Client: This site mixes greasy side chains with positively charged ones, and stretches of exposed backbone run between them. What does that ask of a binder?

Consultant: It needs greasy surface to cover the greasy patches, negative or neutral polar groups near the positive charges, and hydrogen bonds for the backbone. Those demands sit close together, so a side chain that suits one neighbor can offend the next.

Client: The target is a bacterial gamma-glutamylcyclotransferase, and the binder is a nanobody. Numbering runs sequentially along each chain, so it may differ from antibody schemes.
Target sequence: MDNSADRLVDVFFYGLYMDPELLQSRGVTPRNPRTGVLPGYRLRIGRMATLLRVPHGEAHGIVYALTHEELNSLYWGAGLDAYVAEPVTVRTSADGSVAALCCNLLVPPDDEEENPAYLGKLNQCMTRLGLPLPGL
Starting nanobody, the first incumbent: QVQLVQSGGGLVQAGGSLRLSCAASVRTFSNYLMGWYRQAPGKQRELVADILPNGNTRYADSGKGRFTISRDNAKNTVYLQMNRLKPEDTAVYYCHADGGSGTGLEAWGQGTQVTVSS

Structure prediction before any mutation:
């Protein structure tokens, strides 16, 4: 690993960006897939999806290795400025713990926000990946 | 919120041409993955063509060589030029904008009927 534009970072995805075809459609190559769980967080799907910090919560997802330009293109390069990258420790199903970035909204969705179409697609994606469905 | 307004379409004889347009109400249009989908009666919606933010294009086999997707970022508009139309191209055509659909940011146009008579 070197200090260049090709340097990879592990990213924990919990929403539809877990789908490798969706990532590839955005020009992103999802490398080294590792399913896992992030303790202390829970999925919230408002108009947009995020994790919220919740004691004793858990969020299921997948870690991919991306370049920093690829990660930027999914969020800030796409104009999604409300997201921030947070460092997290993911418990992977195969190998102990992995340090990763996780992109979340600092301003949580309003209580009445919902996105049933997104949840339906997410349930299908998580089923294909063999992950527990979110209990939303 | 992203709103898409489609125009174009209609009835055309086989062998004819049509150009579909889709205007988006967004500030960062150049960052969107724009696409055209179609749905014939009794069939699932299918991709026809899309165009990435960097301008790279992708085409479904059904329209490859006959259809051209393009974008005008100054006008926040994506186009589908359809040549040598066949009756099998008859469908409702939908514009799709993906500003980050992995997070939930996406929208669909209202749909435009294209009917190709033999």
């Amino acid at each position: 690993m070197d200090n260049s534009a090709d340097r990879l970072v592990d990213v924990f995805f919990y929403g539809l960006y877990m789908d490798p075809e969706l990532l590839q459609s955005r020009g992103v190559t999802p490398r080294n897939p590792r399913t896992g769980v992030l303790p202390g967080y829970r999925l919230r799907i408002g108009r947009m999806a995020t994790l919220l910090r919740v004691p004793h919560g858990e969020a299921h997802g997948i870690v991919y290795a991306l370049t920093h330009e690829e990660l930027n293109s999914l969020y800030w390069g796409a104009g999604l400025d409300a997201y921030v990258a947070e460092p997290v420790t993911v418990r992977t199903s195969a190998d102990g713990s992995v340090a990763a970035l996780c992109c979340n909204l600092l301003v949580p969705p309003d209580d009445e926000e919902e996105n049933p179409a997104y949840l339906g697609k997410l349930n299908q994606c998580m089923t294909r990946l063999g992950l527990p469905l979110p209990g939303l | 919120q992203v709103q898409l307004v489609q125009s174009g379409g209609g009835l055309v004889q086989a062998g004819g041409s049509l150009r579909l347009s889709c205007a988006a109400s967004v500030r960062t249009f150049s960052n969107y993955l724009m696409g055209w989908y179609r749905q014939a009666p009794g069939k699932q919606r299918e991709l026809v063509a899309d165009i990435l933010p960097n301008g790279n294009t992708r085409y479904a086999d059904s329209g490859k060589g006959r259809f051209t997707i393009s974008r005008d970022n100054a006008k926040n508009t994506v186009y589908l030029q359809m040549n040598r139309l066949k009756p099998e191209d008859t469908a409702v055509y939908y514009c799709h904008a993906d500003g980050g659909s992995g997070t939930g940011l996406e929208a669909w146009g209202q749909g435009t009927q294209v009917t190709v008579s033999s």

Consultant: One caution: all the structures and all the changes in binding here are computed, not measured, so whether any design really binds is unknown.

Client: The first trial is G99→D/G102→H/T103→V, all in CDR3. What happens?

Consultant: The trio is predicted to bind much worse, so the incumbent stays. In the incumbent, G102 makes backbone hydrogen bonds to the target's L16 and Y118, while T103 packs against Y17, Y75, L80 and Y83 and bonds to A49 through its backbone. With the mutations, the model finds no placement it trusts. One inference is that histidine crowds a spot where glycine had no side chain.

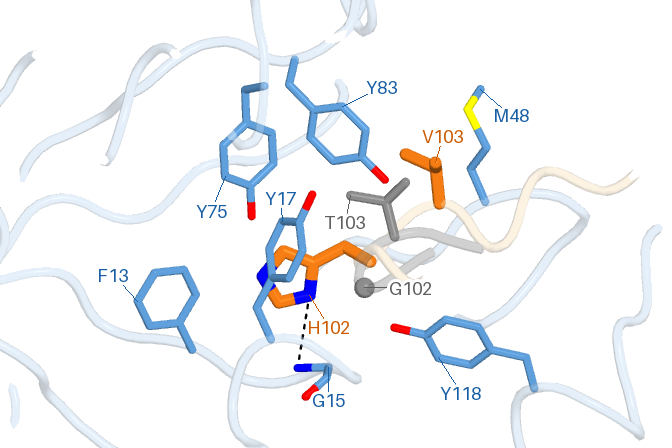
G102→H and T103→V, with old side chains gray, new ones orange and target residues, including Y17, M48 and Y118, blue. Throughout, dashed lines are the polar contacts of just the one model drawn; the text follows the consensus of the predictions, so the two can differ.

Client: Next is T28→V in CDR1 with D98→E/G99→D in CDR3.

Consultant: The predicted effect is strongly negative, and nothing is carried forward. D98 pairs its negative charge with the target's R26 and also bonds to it through its backbone. T28 and G99 make only slight contact. Glutamate keeps the charge on a longer side chain, yet the complex loses its reliable pose. The contacts don't show which mutation is to blame.

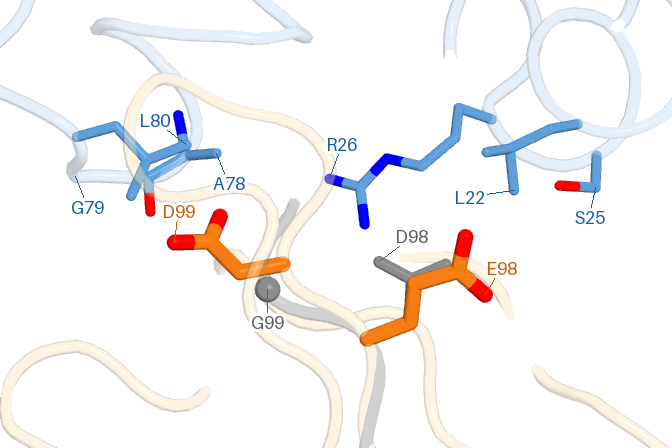
D98→E and G99→D, laid onto the earlier design's pose near the target's L22, S25, R26 and L80.

Client: What about N54→D in CDR2 with L105→N in CDR3?

Consultant: This pair, too, is predicted to bind much worse, and the incumbent is unchanged. N54 has no steady contact to lose, but L105 packs on the target's L80. The variant has no dependable pose. Perhaps polar asparagine is a poor replacement for leucine against another leucine, though the trial doesn't separate the two mutations.

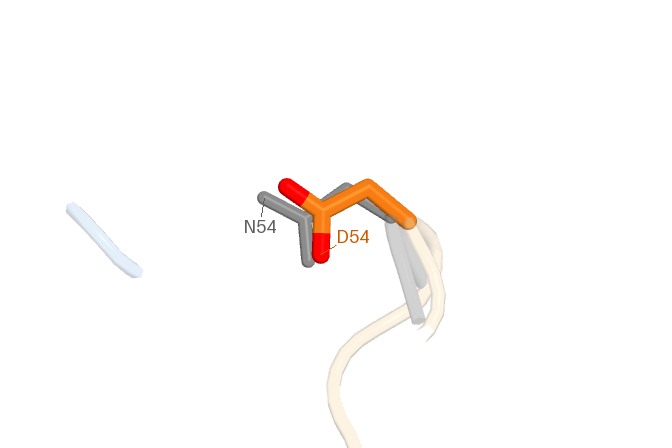
N54→D, laid onto the earlier design's pose, with no target residue close enough to be drawn.

Client: And R58→K in CDR2 with S101→K in CDR3?

Consultant: Much weaker binding is predicted, so both mutations are dropped. R58 packs on the target's S25, and its side chain bonds to that residue's backbone. S101 lightly touches L16, Y17, L22 and Y118. Neither lysine has a contact that can be relied on. My inference is that the site has little room for a side chain as large as lysine at 101.

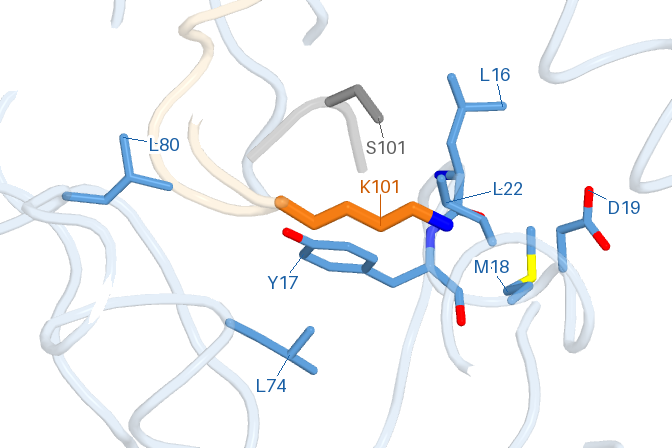
S101→K, laid onto the earlier design's pose near the target's L16, Y17, L22 and L80.

Client: The next trial is R58→H in CDR2 with D98→S/G102→R in CDR3.

Consultant: The incumbent survives again, because this set is predicted to bind much worse. R58 holds S25, D98 holds R26, and G102 bonds to L16 and Y118 through its backbone. All of those contacts become uncertain. Serine cannot replace the negative charge that D98 offers R26, which may contribute, but the three changes come together.

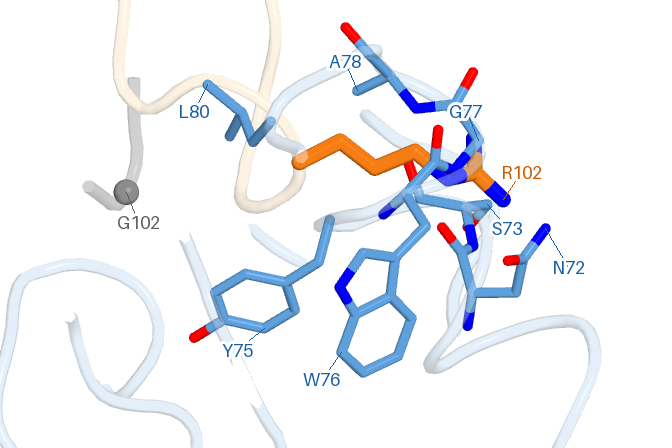
G102→R, laid onto the earlier design's pose near the target's S73, Y75, W76 and L80.

Client: Now N31→T in CDR1 with S101→G/T103→S in CDR3.

Consultant: This trio is predicted to bind better and becomes the incumbent. The whole pose shifts. N31 had bonded to R26 and to the backbone of G77; T31 packs on G79 and L80 instead. S103 gives up T103's greasy contacts and bonds to N115 through its backbone. P53 now packs on A78, and G104's backbone reaches K121. G102 loses its hydrogen bonds and L105 its contact with L80, so the contacts alone don't explain the gain.

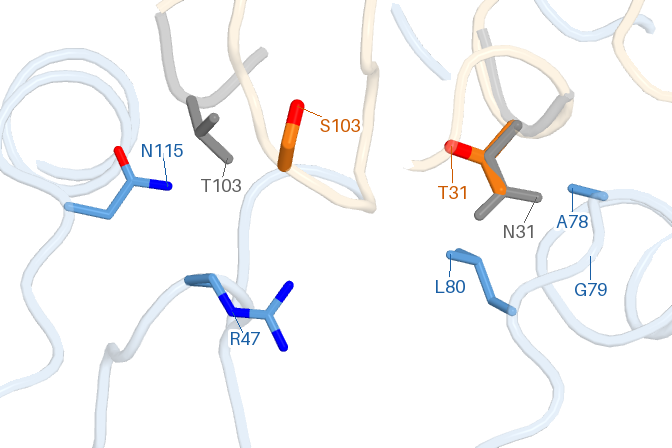
N31→T and T103→S, with the old binder laid onto the new pose near the target's G79, L80 and N115.

Client: To that design, add L52→Q in CDR2 and G100→V/G102→I in CDR3.

Consultant: The predicted effect is positive, and all three mutations are carried forward. Q52 still packs on R26, as L52 did, and its side chain now also bonds to R26's backbone. V100 packs on L22 and K121, and I102 on M48 and L80, where the glycines barely made contact. T31 gains a backbone bond to R26, and L33 packs on S25. On the other side, R58 loses its bond to S25 and E106 its charge pairing with K121. The added greasy cover probably helps, though no mutation is tested alone.

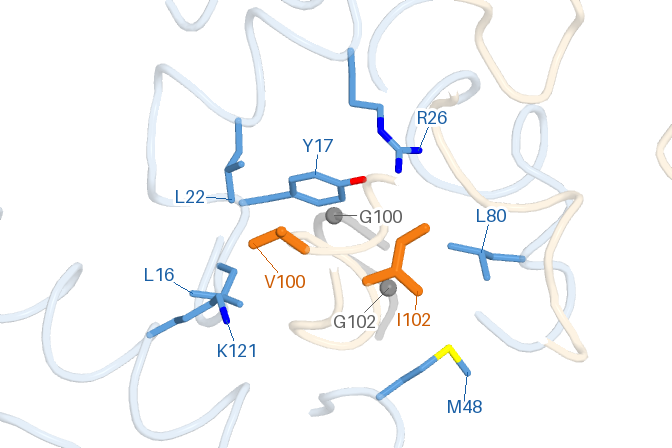
G100→V and G102→I near the target's L22, M48, L80 and K121.

Client: Does Y32→F in CDR1 with G99→N in CDR3 improve on that?

Consultant: No, the pair is predicted to bind worse, though not drastically, and the incumbent stays. Y32 only grazes R26, and F32 has no steady contact at all. N99 touches R26 as lightly as G99 did. I102 gains contacts with Y17 and Y75, but T31 loses its backbone bond to R26. That lost bond may matter more than the added greasy contact.

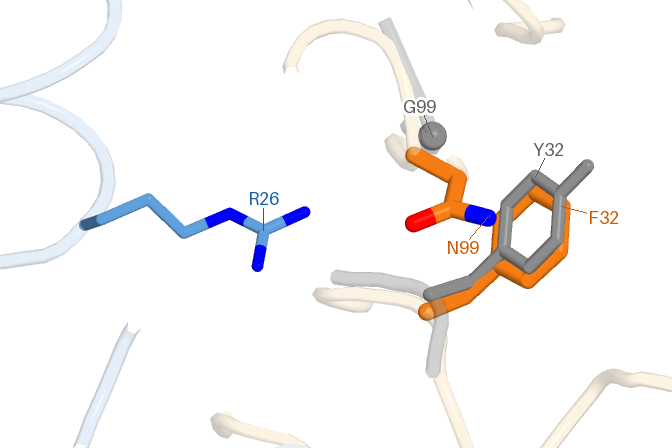
Y32→F and G99→N beside the target's R26.

Client: Then P53→N in CDR2 with V100→H/I102→Y in CDR3.

Consultant: Binding is predicted to be much worse, so none of these is kept. N53 trades P53's contact with A78 for a hydrogen bond to R26. H100 bonds to Y17 and S25 but gives up K121. Y102 bonds to the backbone of L74 but leaves M48. Elsewhere, L33 loses S25 and Q52 loses R26. It seems that new polar contacts don't repay the greasy ones given up.

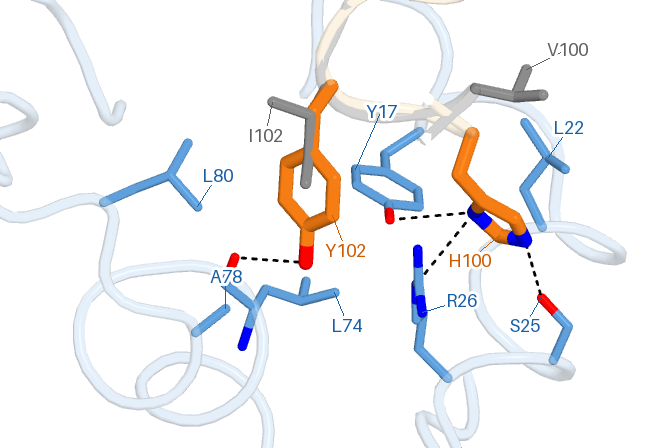
V100→H and I102→Y near the target's Y17, S25, R26, L74 and L80.

Client: What of L33→E in CDR1 with G101→I/E106→K in CDR3?

Consultant: A large loss is predicted, and the incumbent holds. L33 packs on S25 and R26, while G101 and E106 make only light contact, E106 with K121. The variant has no trustworthy pose. E106→K would set a positive charge near the target's own lysine, a plausible source of repulsion, but the other two changes could also be at fault.

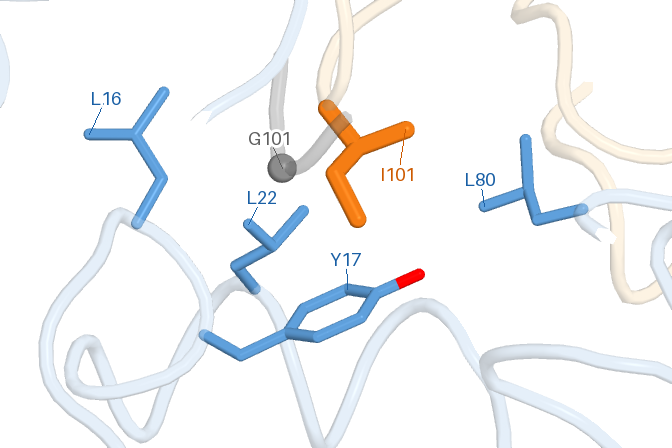
G101→I near the target's L16, Y17, L22 and L80.

Client: Next come S30→N in CDR1 and N54→Q in CDR2.

Consultant: Together they are predicted to bind better, and this design becomes the incumbent. The local changes are small: N30 touches G79 as well as A78, and Q54 touches S73 as well as G77. Q52 loses its bond to R26's backbone. Slightly larger polar side chains may add a little useful contact at the edge, but such faint touches explain the gain only weakly.

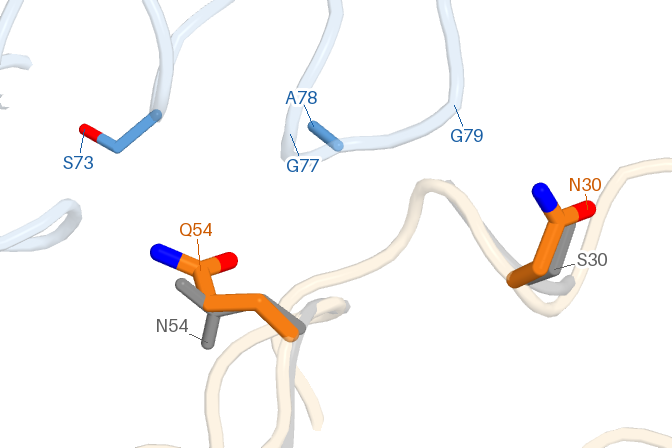
S30→N and N54→Q near the target's S73, G77, A78 and G79.

Client: And T28→G/Y32→F, both in CDR1?

Consultant: Essentially no change in binding is predicted, so the incumbent remains. T28 has no steady contact before or after, and residue 32 only grazes R26 either way. The binder's R27 moves against the target's R47, bringing two positive charges close. With so little contact at the mutated positions, a neutral result is unsurprising.

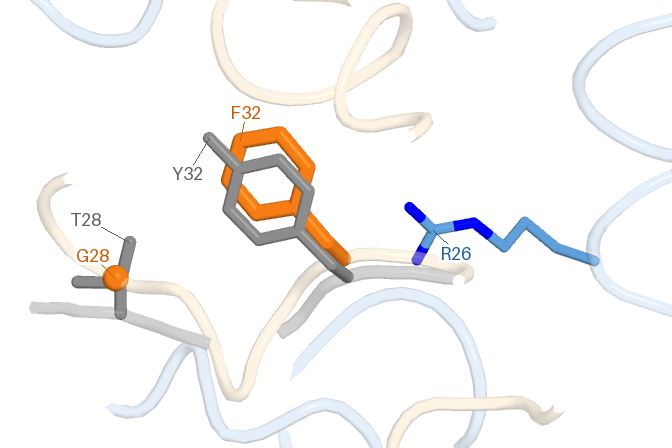
T28→G and Y32→F near the target's R26.

Client: Y32→F returns, this time with P53→L in CDR2.

Consultant: Now the prediction is much worse binding, and neither change is kept. P53 packs on A78 in the incumbent, and the variant loses any dependable pose. Since Y32→F is close to neutral alongside T28→G, suspicion falls on P53→L. That remains an inference, as leucine is not tested alone.

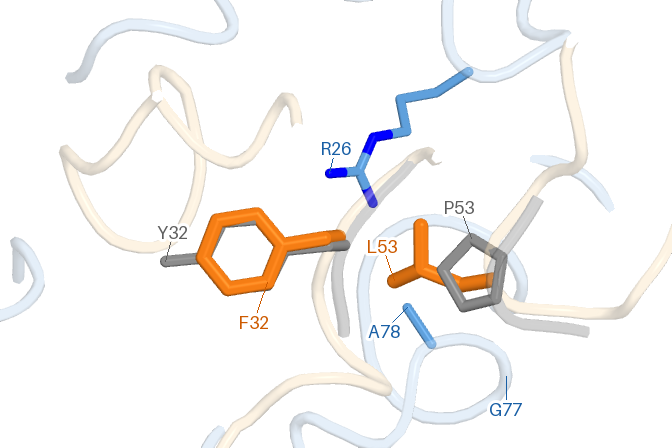
Y32→F and P53→L, laid onto the earlier design's pose near the target's R26, G77 and A78.

Client: How about T31→N in CDR1, Q54→S in CDR2 and I102→F in CDR3?

Consultant: The predicted effect is strongly negative, leaving the incumbent in place. T31 bonds to R26 through its backbone and packs on L80; I102 packs on M48 and L80; Q54 touches S73 and G77. None of this can be relied on in the variant. An aromatic ring may suit position 102 poorly, since Y102 also belongs to a failing set.

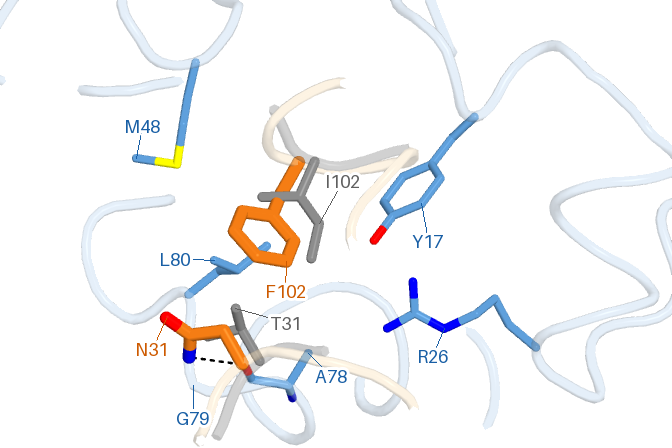
T31→N and I102→F near the target's R26, M48, G79 and L80.

Client: Y32→R/L33→K in CDR1 with R58→N in CDR2?

Consultant: This one is predicted to bind much worse and is set aside. L33 packs on S25 and R26, Y32 grazes R26, and R58 now lightly touches Q24. The variant has no convincing pose. Two new positive charges close to R26 would be expected to repel it, although R58→N may also play a part.

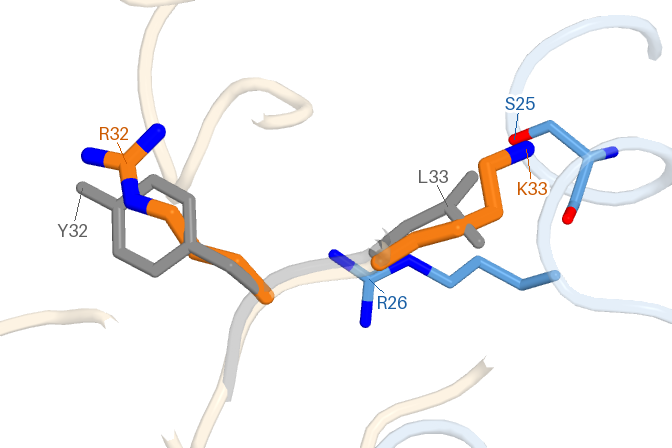
Y32→R and L33→K, laid onto the earlier design's pose near the target's S25 and R26.

Client: N30→Q in CDR1 with S103→P in CDR3?

Consultant: Again the incumbent stands, with much worse binding predicted. N30 only touches A78 and G79, but S103 bonds to N115 through its backbone. Proline's rigid ring may disturb that stretch of backbone, though N30→Q isn't ruled out.

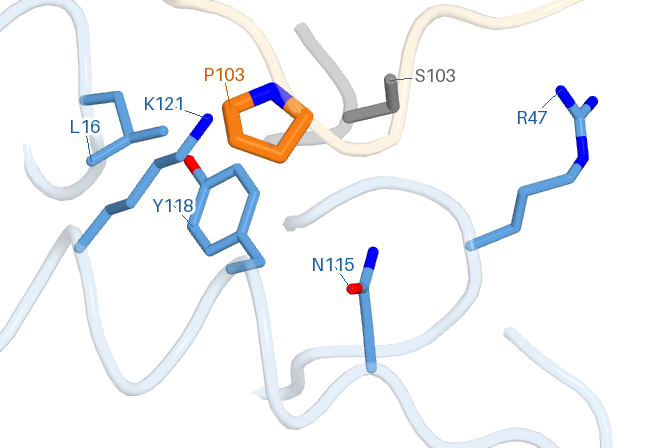
S103→P near the target's L16, R47, N115 and K121.

Client: And T31→E in CDR1 with V100→F/S103→I in CDR3?

Consultant: Much worse binding is predicted here as well, and no mutation is kept. The incumbent relies on T31 at R26 and L80, V100 at L22 and K121, and S103 at N115. The variant has no reliable pose. All three replacements are bulkier, so crowding is a reasonable guess.

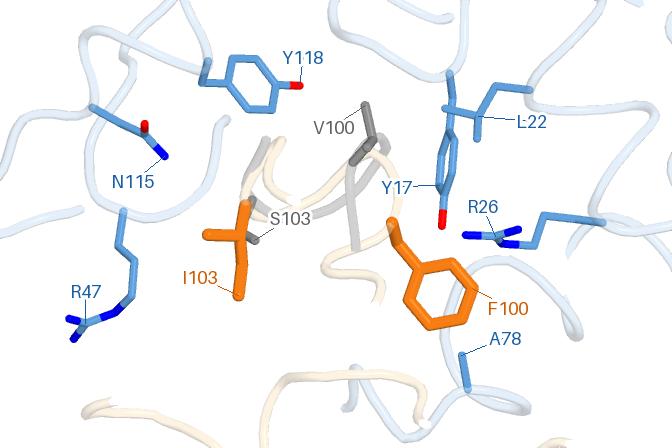
V100→F and S103→I near the target's L22, R26, N115 and Y118.

Client: That is the last trial. Which design finishes on top?

Consultant: The one that adds S30→N/N54→Q to the two earlier winning sets. It is predicted to bind much better than the starting nanobody.
Final sequence: QVQLVQSGGGLVQAGGSLRLSCAASVRTFNTYLMGWYRQAPGKQRELVADIQPQGNTRYADSGKGRFTISRDNAKNTVYLQMNRLKPEDTAVYYCHADGVGISGLEAWGQGTQVTVSS

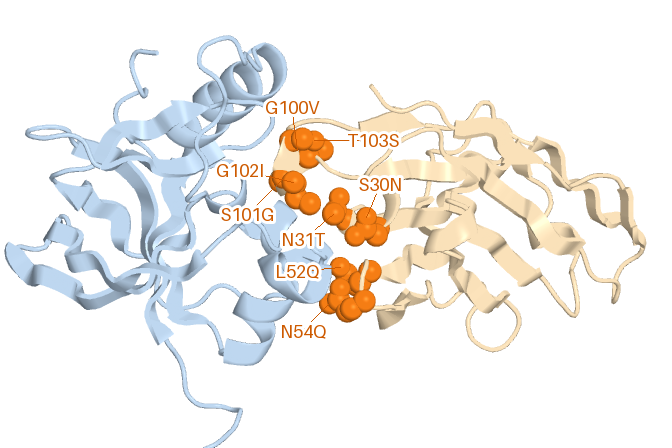
The whole final complex, with the target pale blue, the binder pale orange and the side chains that differ from the start shown as orange spheres.

Client: So what does this target want from a binder?

Consultant: The predictions favor compact greasy side chains in CDR3: valine at 100 for L22 and K121, and isoleucine at 102 for M48 and L80. Sets with an aromatic at either position fare much worse. They favor glycine at 101, where sets bringing in lysine or isoleucine fail, and small serine at 103, whose backbone meets N115.

In CDR1, they favor threonine at 31, bonding to R26 through its backbone and packing on L80, and leucine at 33 against S25 and R26; sets with a charged residue at 33 fail. In CDR2, glutamine at 52 packs on R26 and bonds to S25's backbone, while proline at 53 covers A78.

Aspartate at 98 is worth keeping: it bonds to R26 through its backbone, and both sets that replace it do much worse. The predictions also advise against added positive charge near R26 and K121, and against trading greasy contacts for polar ones. Because nearly every mutation is tested in company, these are preferences for the next design, not proven rules for single residues.